# Stepwise edits to a nanobody against bacterial thioredoxin

The target is bacterial thioredoxin.

Target sequence: MTQQLTKEEFLEKVFNFEEKKDWEYQGDKPALIDFYADWCGPCKMVAPVLEEISEEYGDKMHVYKVNTDEQQELSMAFGIQSIPSLLFIPMGEKPQMAQGALPKETLLQAMKEVLKVE

Starting nanobody (VHH), numbered sequentially along the chain: AVQLQASGGGFVQPGGSLRLSCAASGFTGGLGIIGWFRQAPGKEREFVSAILVILGITYYADSVKGRFTISRDNSKNTVYLQMNSLRAEDTATYYCARAKGSIGSPLYDPDGYDVWGQGTQVTVSS

The two are predicted to dock like this:
Amino acid sequence: MTQQLTKEEFLEKVFNFEEKKDWEYQGDKPALIDFYADWCGPCKMVAPVLEEISEEYGDKMHVYKVNTDEQQELSMAFGIQSIPSLLFIPMGEKPQMAQGALPKETLLQAMKEVLKVE
Amino acid sequence: AVQLQASGGGFVQPGGSLRLSCAASGFTGGLGIIGWFRQAPGKEREFVSAILVILGITYYADSVKGRFTISRDNSKNTVYLQMNSLRAEDTATYYCARAKGSIGSPLYDPDGYDVWGQGTQVTVSS
């Protein structure tokens, strides 16, 4: 099941950008974060796919979501200018961002290549 | 409120180099996207380069690609624009700005930015 993050939960679970100057992921597994809004049609199309991934791969990765209307500071910090935007967070490497409602097969390929999850 | 201060401009001969700095103050979270724009007399502001500060993802206008490098030092809350192989057409006032973070605002559009630094003059002439 995907987990919604507030700014405070993001600081705790992902990256405390108030304490650290450079990216340092704090989680114990790779993560995928969906930046979305309730009014966004394409976001609604990708949401059930991400729920399926969360259920199938929950032992190997975290699947989070951030409501951009409720978490405007997070959205600004990550330069979100279009939604959905998907942030792929590998262990020990730089994160990557993808834009748009991607098909499940494309998401799975990115998970394999970027997160090393399959 | 975030405040931005651009500095490092000057006079340089064609082929020369300068490094511009954009120091940020007054922010408590991530800076988001910081962009560089330039404006020559009688012309509109033109996108030069941008960086997503938290991740280090960089963007460049085609006219400067390969010659300019944007970078950041997050410990100093400062973004840099290293300008190499300068040409006369690079002469302009250079501004740094913070993107609004609004959905639908293109990176290259000055109207997508809401905090602007004072400009710094770059003059490239023989």

All structures and binding effects described here are computed predictions rather than measurements.

## Step 1: G29→T + L52→Y

In the starting binder, G29 in CDR1 only grazes target F17, while L52 in CDR2 rests against target F78. With G29→T + L52→Y, the design is predicted to bind far worse, and the starting sequence stays in place.

The variant cannot be placed reliably on the target. Both edits add bulk, so crowding is plausible, but their effects cannot be separated.

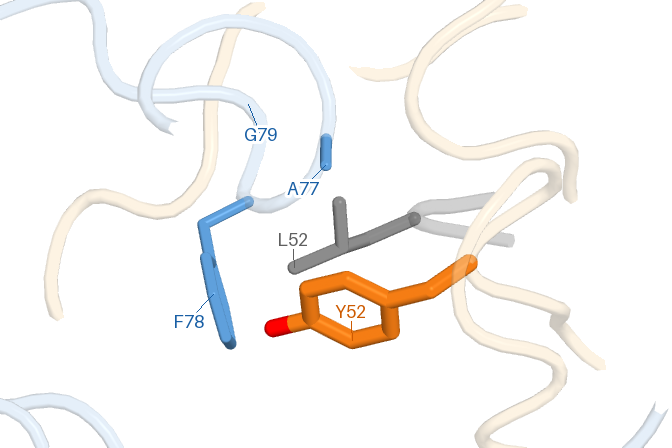
L52→Y is shown with the old side chain in gray, the new one in orange, and target A77, F78 and G79 in blue. Throughout, dashed lines are the polar contacts of just the one model drawn; the discussion ignores those that don't recur across predictions.

## Step 2: I54→M

Binder I54 in CDR2 sits against an aromatic cluster formed by target F15, F17 and F78. The I54→M variant is expected to be a much weaker binder than the starting design and is dropped.

No dependable binding geometry emerges. Methionine is also hydrophobic, but it is longer and more flexible, which suggests that the cluster suits the compact, branched shape of isoleucine.

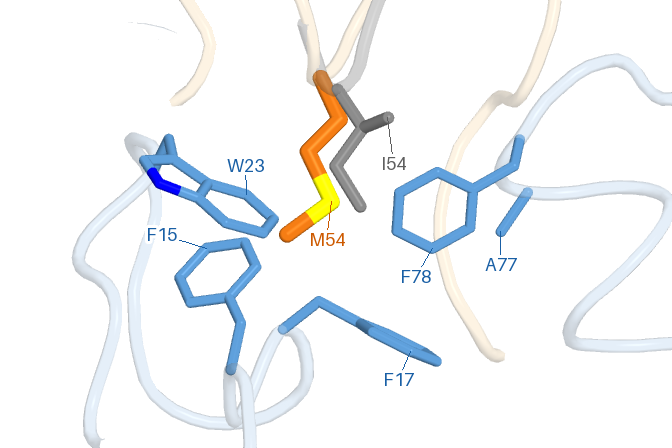
I54→M is laid onto the earlier design's pose, beside target F15, F17, W23, A77 and F78.

## Step 3: G32→V + G104→H

This step replaces binder G32 in CDR1, which lightly brushes target M76 and A77, and binder G104 in CDR3, whose backbone hydrogen-bonds to that of target Q81. Predicted binding is far worse than for the starting design, so neither edit is kept.

The variant's position on the target is uncertain. Glycine permits close approach and unusual backbone angles, and a side chain at either site could interfere with these.

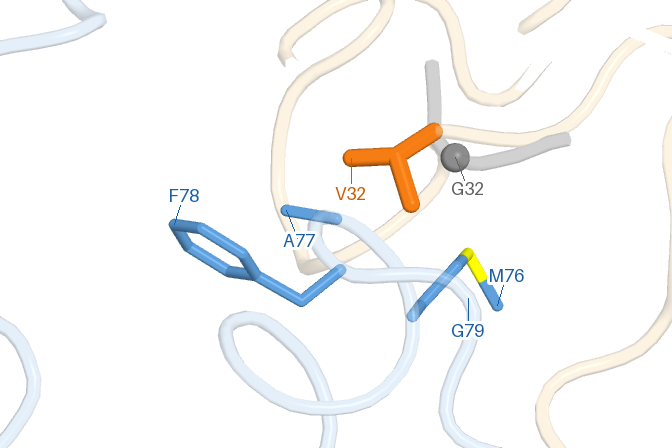
G32→V is overlaid on the earlier design's pose, with target M76, A77, F78 and G79.

## Step 4: G104→L

G104→L changes only the CDR3 glycine that pairs with the backbone of target Q81. The result is expected to be a far weaker binder, leaving the starting sequence as the best design so far.

The modelled complex is too uncertain to assign contacts to leucine. Replacing this glycine is enough to cause the loss, probably because backbone pairing needs a close approach or a loop shape that a large side chain prevents.

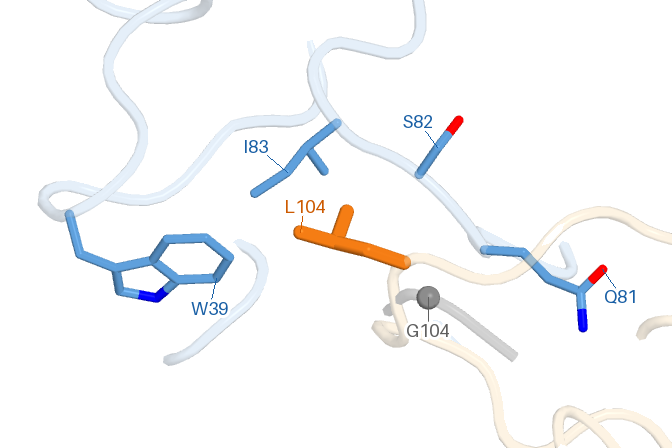
G104→L appears with target W39, Q81, S82 and I83.

## Step 5: A99→L + S105→A

Both edits lie in CDR3, where binder A99 makes marginal contact with target Q81 and the backbone of binder S105 hydrogen-bonds to the same residue. The pair is predicted to bind better than the starting design, and both edits are carried forward.

L99 now lies against target Q81, whereas A105 keeps only a faint contact in place of the hydrogen bond. The added packing may outweigh the lost bond, although neither edit is tested alone.

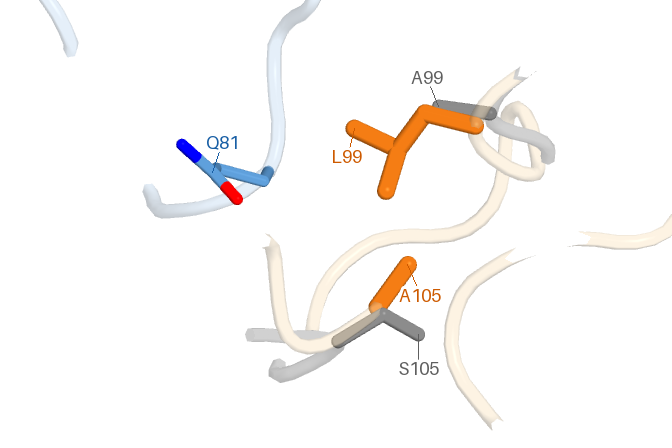
A99→L + S105→A is shown beside target Q81.

## Step 6: R98→Y

R98→Y puts an aromatic ring in place of a CDR3 arginine that leans on target M76. Compared with the step 5 design, this variant is predicted to bind much worse, and R98 is retained.

No trustworthy pose is obtained. Arginine offers a long, flexible chain that can lie along methionine while its charged tip stays solvated, an arrangement that a rigid ring may not reproduce.

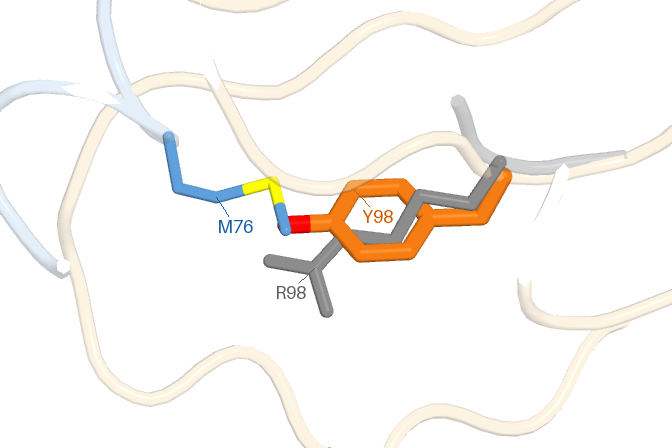
R98→Y is superimposed on the earlier design's pose, next to target M76.

## Step 7: P106→N

Binder P106 in CDR3 has no consistent contact with the target. With P106→N, the design is expected to be a stronger binder than that of step 5, and it becomes the best design so far.

N106 itself only skims target Q81, but contacts appear elsewhere. The backbone of binder L107 hydrogen-bonds to target Q81, and binder I54 reaches target A77. Removing proline's backbone constraint likely lets the loop settle into a better fit.

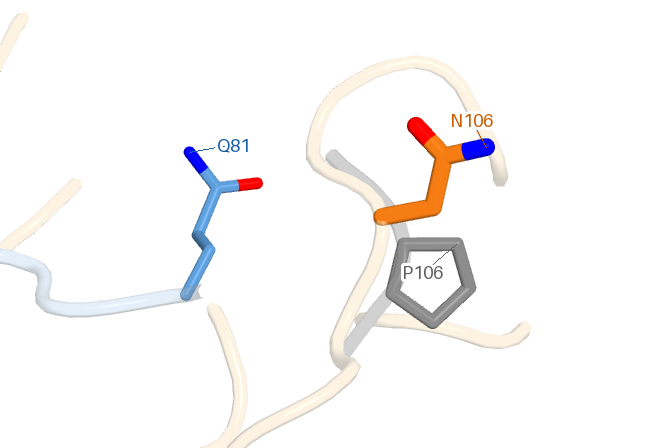
P106→N is drawn with target Q81.

## Step 8: G104→Y

G104→Y places tyrosine at the CDR3 site that shares a backbone hydrogen bond with target Q81. A much weaker binder than the step 7 design is expected, so glycine stays.

Y104 lies against target W39, but the bond to Q81 is gone. The aromatic contact apparently cannot make up for the lost backbone pairing, in keeping with the earlier histidine and leucine variants.

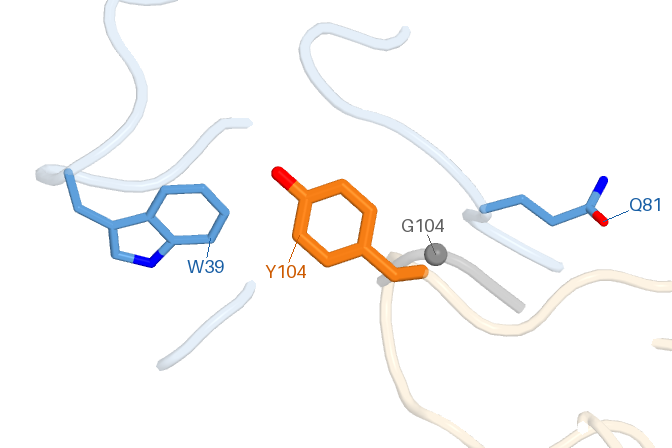
G104→Y appears alongside target W39 and Q81.

## Step 9: L52→V + R98→V

This step shortens binder L52 in CDR2, which contacts target F78, and binder R98 in CDR3, which contacts target M76. The variant is predicted to bind far worse than the best design so far and is discarded.

Its bound arrangement is unresolved. Valine branches close to the backbone and may be too short to reach either partner, but the loss cannot be assigned to one edit.

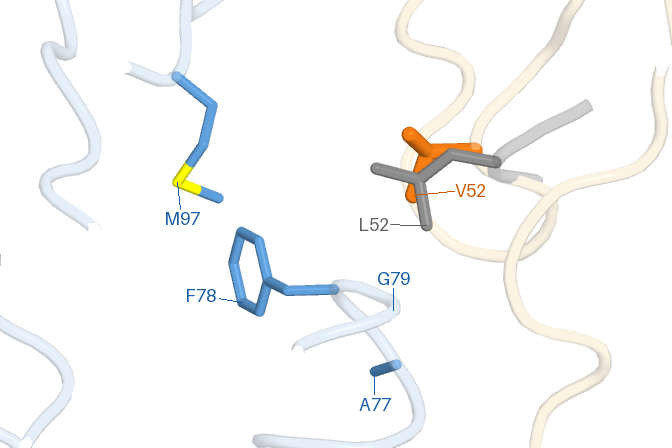
L52→V is shown with target A77, F78, G79 and M97.

## Step 10: I57→T

I57→T swaps a CDR2 isoleucine with no lasting target contact for a smaller, polar residue. This design is predicted to bind better than that of step 7, and the edit is kept.

T57 makes only glancing contact with target K94. A hydroxyl group may suit the surroundings of a lysine better than a purely hydrophobic side chain, but so slight a contact does not establish the cause.

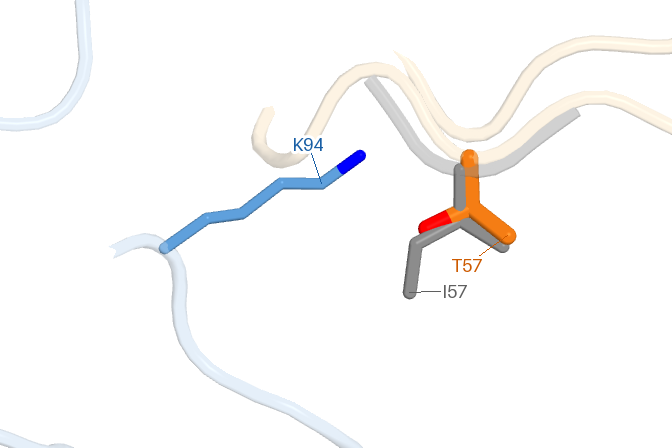
I57→T is drawn next to target K94.

## Step 11: G32→L + I54→F

Binder G32 in CDR1 sits just within reach of target M76 and A77, and binder I54 in CDR2 nestles against target F15, F17, A77 and F78. Enlarging both is expected to give a much weaker binder than the step 10 design, and neither edit is adopted.

The variant has no reliable placement. Phenylalanine may overfill the space that isoleucine occupies, leucine may crowd the target helix, or both may happen.

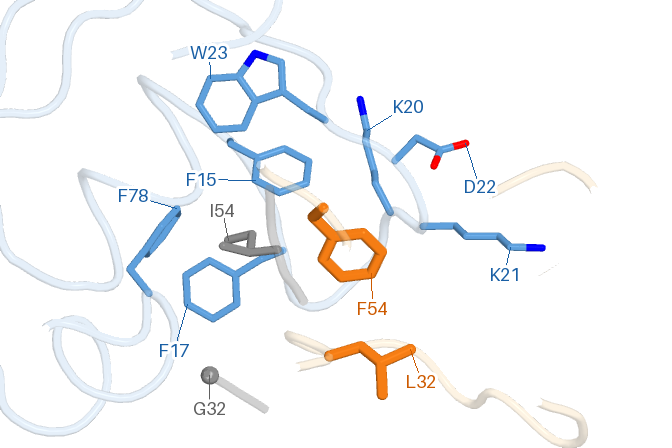
G32→L + I54→F is shown with target F15, F17, K20, K21, D22, W23 and F78.

## Step 12: T57→I + L99→F

T57→I restores the original CDR2 residue where threonine grazes target K94, while L99→F enlarges the CDR3 side chain resting on target Q81. Together they are predicted to bind far worse than the best design so far, so T57 and L99 remain.

New contacts cannot be read with confidence. Reversing step 10 probably costs something, but earlier designs bind in the models with I57, so a poor fit of the phenylalanine ring may also contribute.

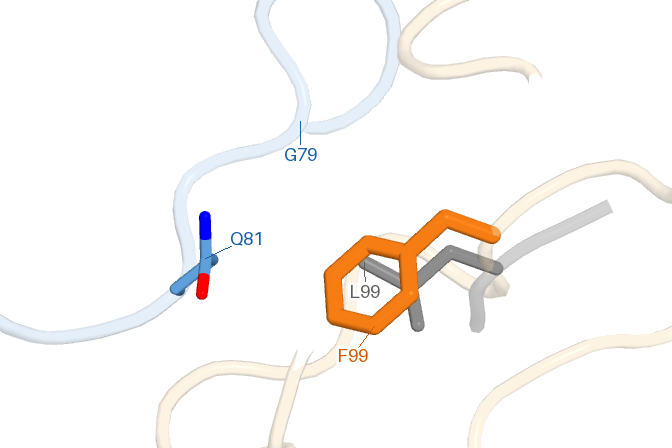
L99→F appears with target G79 and Q81.

## Step 13: L52→N

L52→N replaces the CDR2 leucine lying against target F78 with a polar residue of similar size. The variant is expected to be a far weaker binder than the step 10 design and is set aside.

N52 hydrogen-bonds to the backbone of target F78 in place of the earlier packing. Binder L55 gains contact with target M97 but loses target W23 and the hydrogen bond its backbone makes to target K94 in the step 10 design. Binder R72 also comes close to the like-charged K94. Leucine's nonpolar bulk thus seems to help hold CDR2 in position.

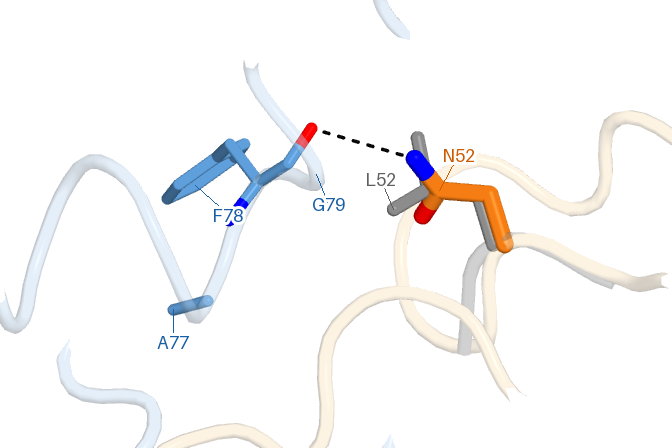
L52→N is shown beside target A77, F78 and G79.

## Step 14: L55→F

Binder L55 in CDR2 fits against target W23, F78 and P95, and its backbone hydrogen-bonds to target K94. After L55→F, predicted binding is much worse than for the best design so far, and leucine is retained.

F55 keeps these contacts and adds packing against target L87 and K94. However, binder I54 trades target F17 and A77 for W23, and binder I103 loses target W39. The larger ring probably shifts the binder, gaining local contact at the expense of the wider fit.

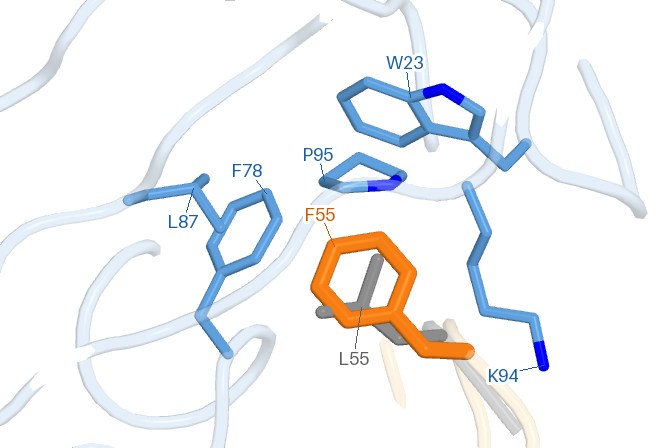
L55→F is drawn among target W23, F78, L87, K94 and P95.

## Step 15: R98→T

R98→T puts a short, uncharged residue where the CDR3 arginine meets target M76. The variant is predicted to bind far worse than the step 10 design, and the edit is dropped.

T98 makes no persistent target contact, and binder I54 loses target A77. Together with the tyrosine and valine variants, this suggests that arginine's reach and flexibility matter, though its charge may also play a part.

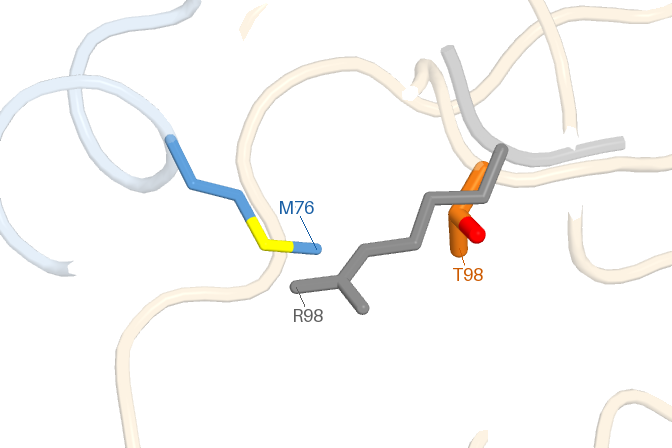
R98→T appears next to target M76.

## The final design and what the predictions favor

The best design overall is that of step 10, carrying I57→T + A99→L + S105→A + P106→N. It is expected to be a much stronger binder than the starting nanobody, and its interface is modelled with confidence.

Final sequence: AVQLQASGGGFVQPGGSLRLSCAASGFTGGLGIIGWFRQAPGKEREFVSAILVILGTTYYADSVKGRFTISRDNSKNTVYLQMNSLRAEDTATYYCARLKGSIGANLYDPDGYDVWGQGTQVTVSS

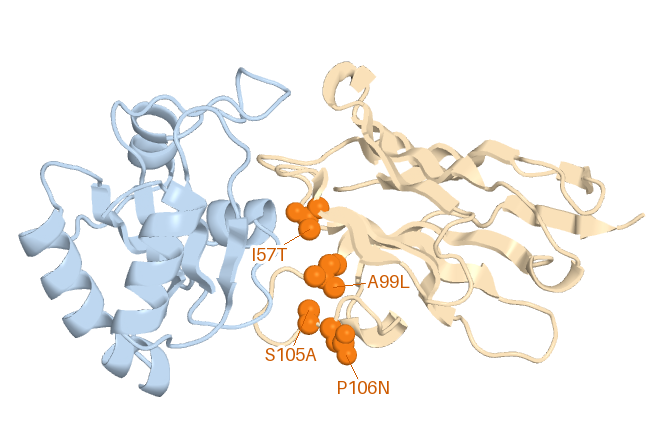
The whole final complex is shown with the target in pale blue, the binder in pale orange, and side chains that differ from the start as orange spheres.

The predictions favor medium-sized, branched hydrophobic side chains in CDR2. Binder L52, I54 and L55 gather around target F78, with I54 extending to target F15, F17 and A77, and L55 to target W23 and P95. Binder I33 adds contact with target G79. Hydrogen bonds join binder T28 to target E73, the binder L55 backbone to target K94, and framework N74 to target K21 and D22.

In CDR3, they favor a long arginine at 98 against target M76 and a loop fitted closely to target Q81. That fit involves glycine at 104 for backbone pairing, leucine at 99 for packing, and binder L107 for both packing and a backbone hydrogen bond. Binder I103, which is never edited, covers target W39, I80 and I83.

The predicted gains come from positions with little or no side-chain contact at the start: threonine at 57, asparagine at 106, and leucine at 99 combined with alanine at 105. The predictions argue against large side chains at 104, a polar replacement at 52, methionine at 54, an aromatic ring at 55, and short or rigid replacements at 98. A new contact appears to help only when it preserves the fit of the surrounding interface.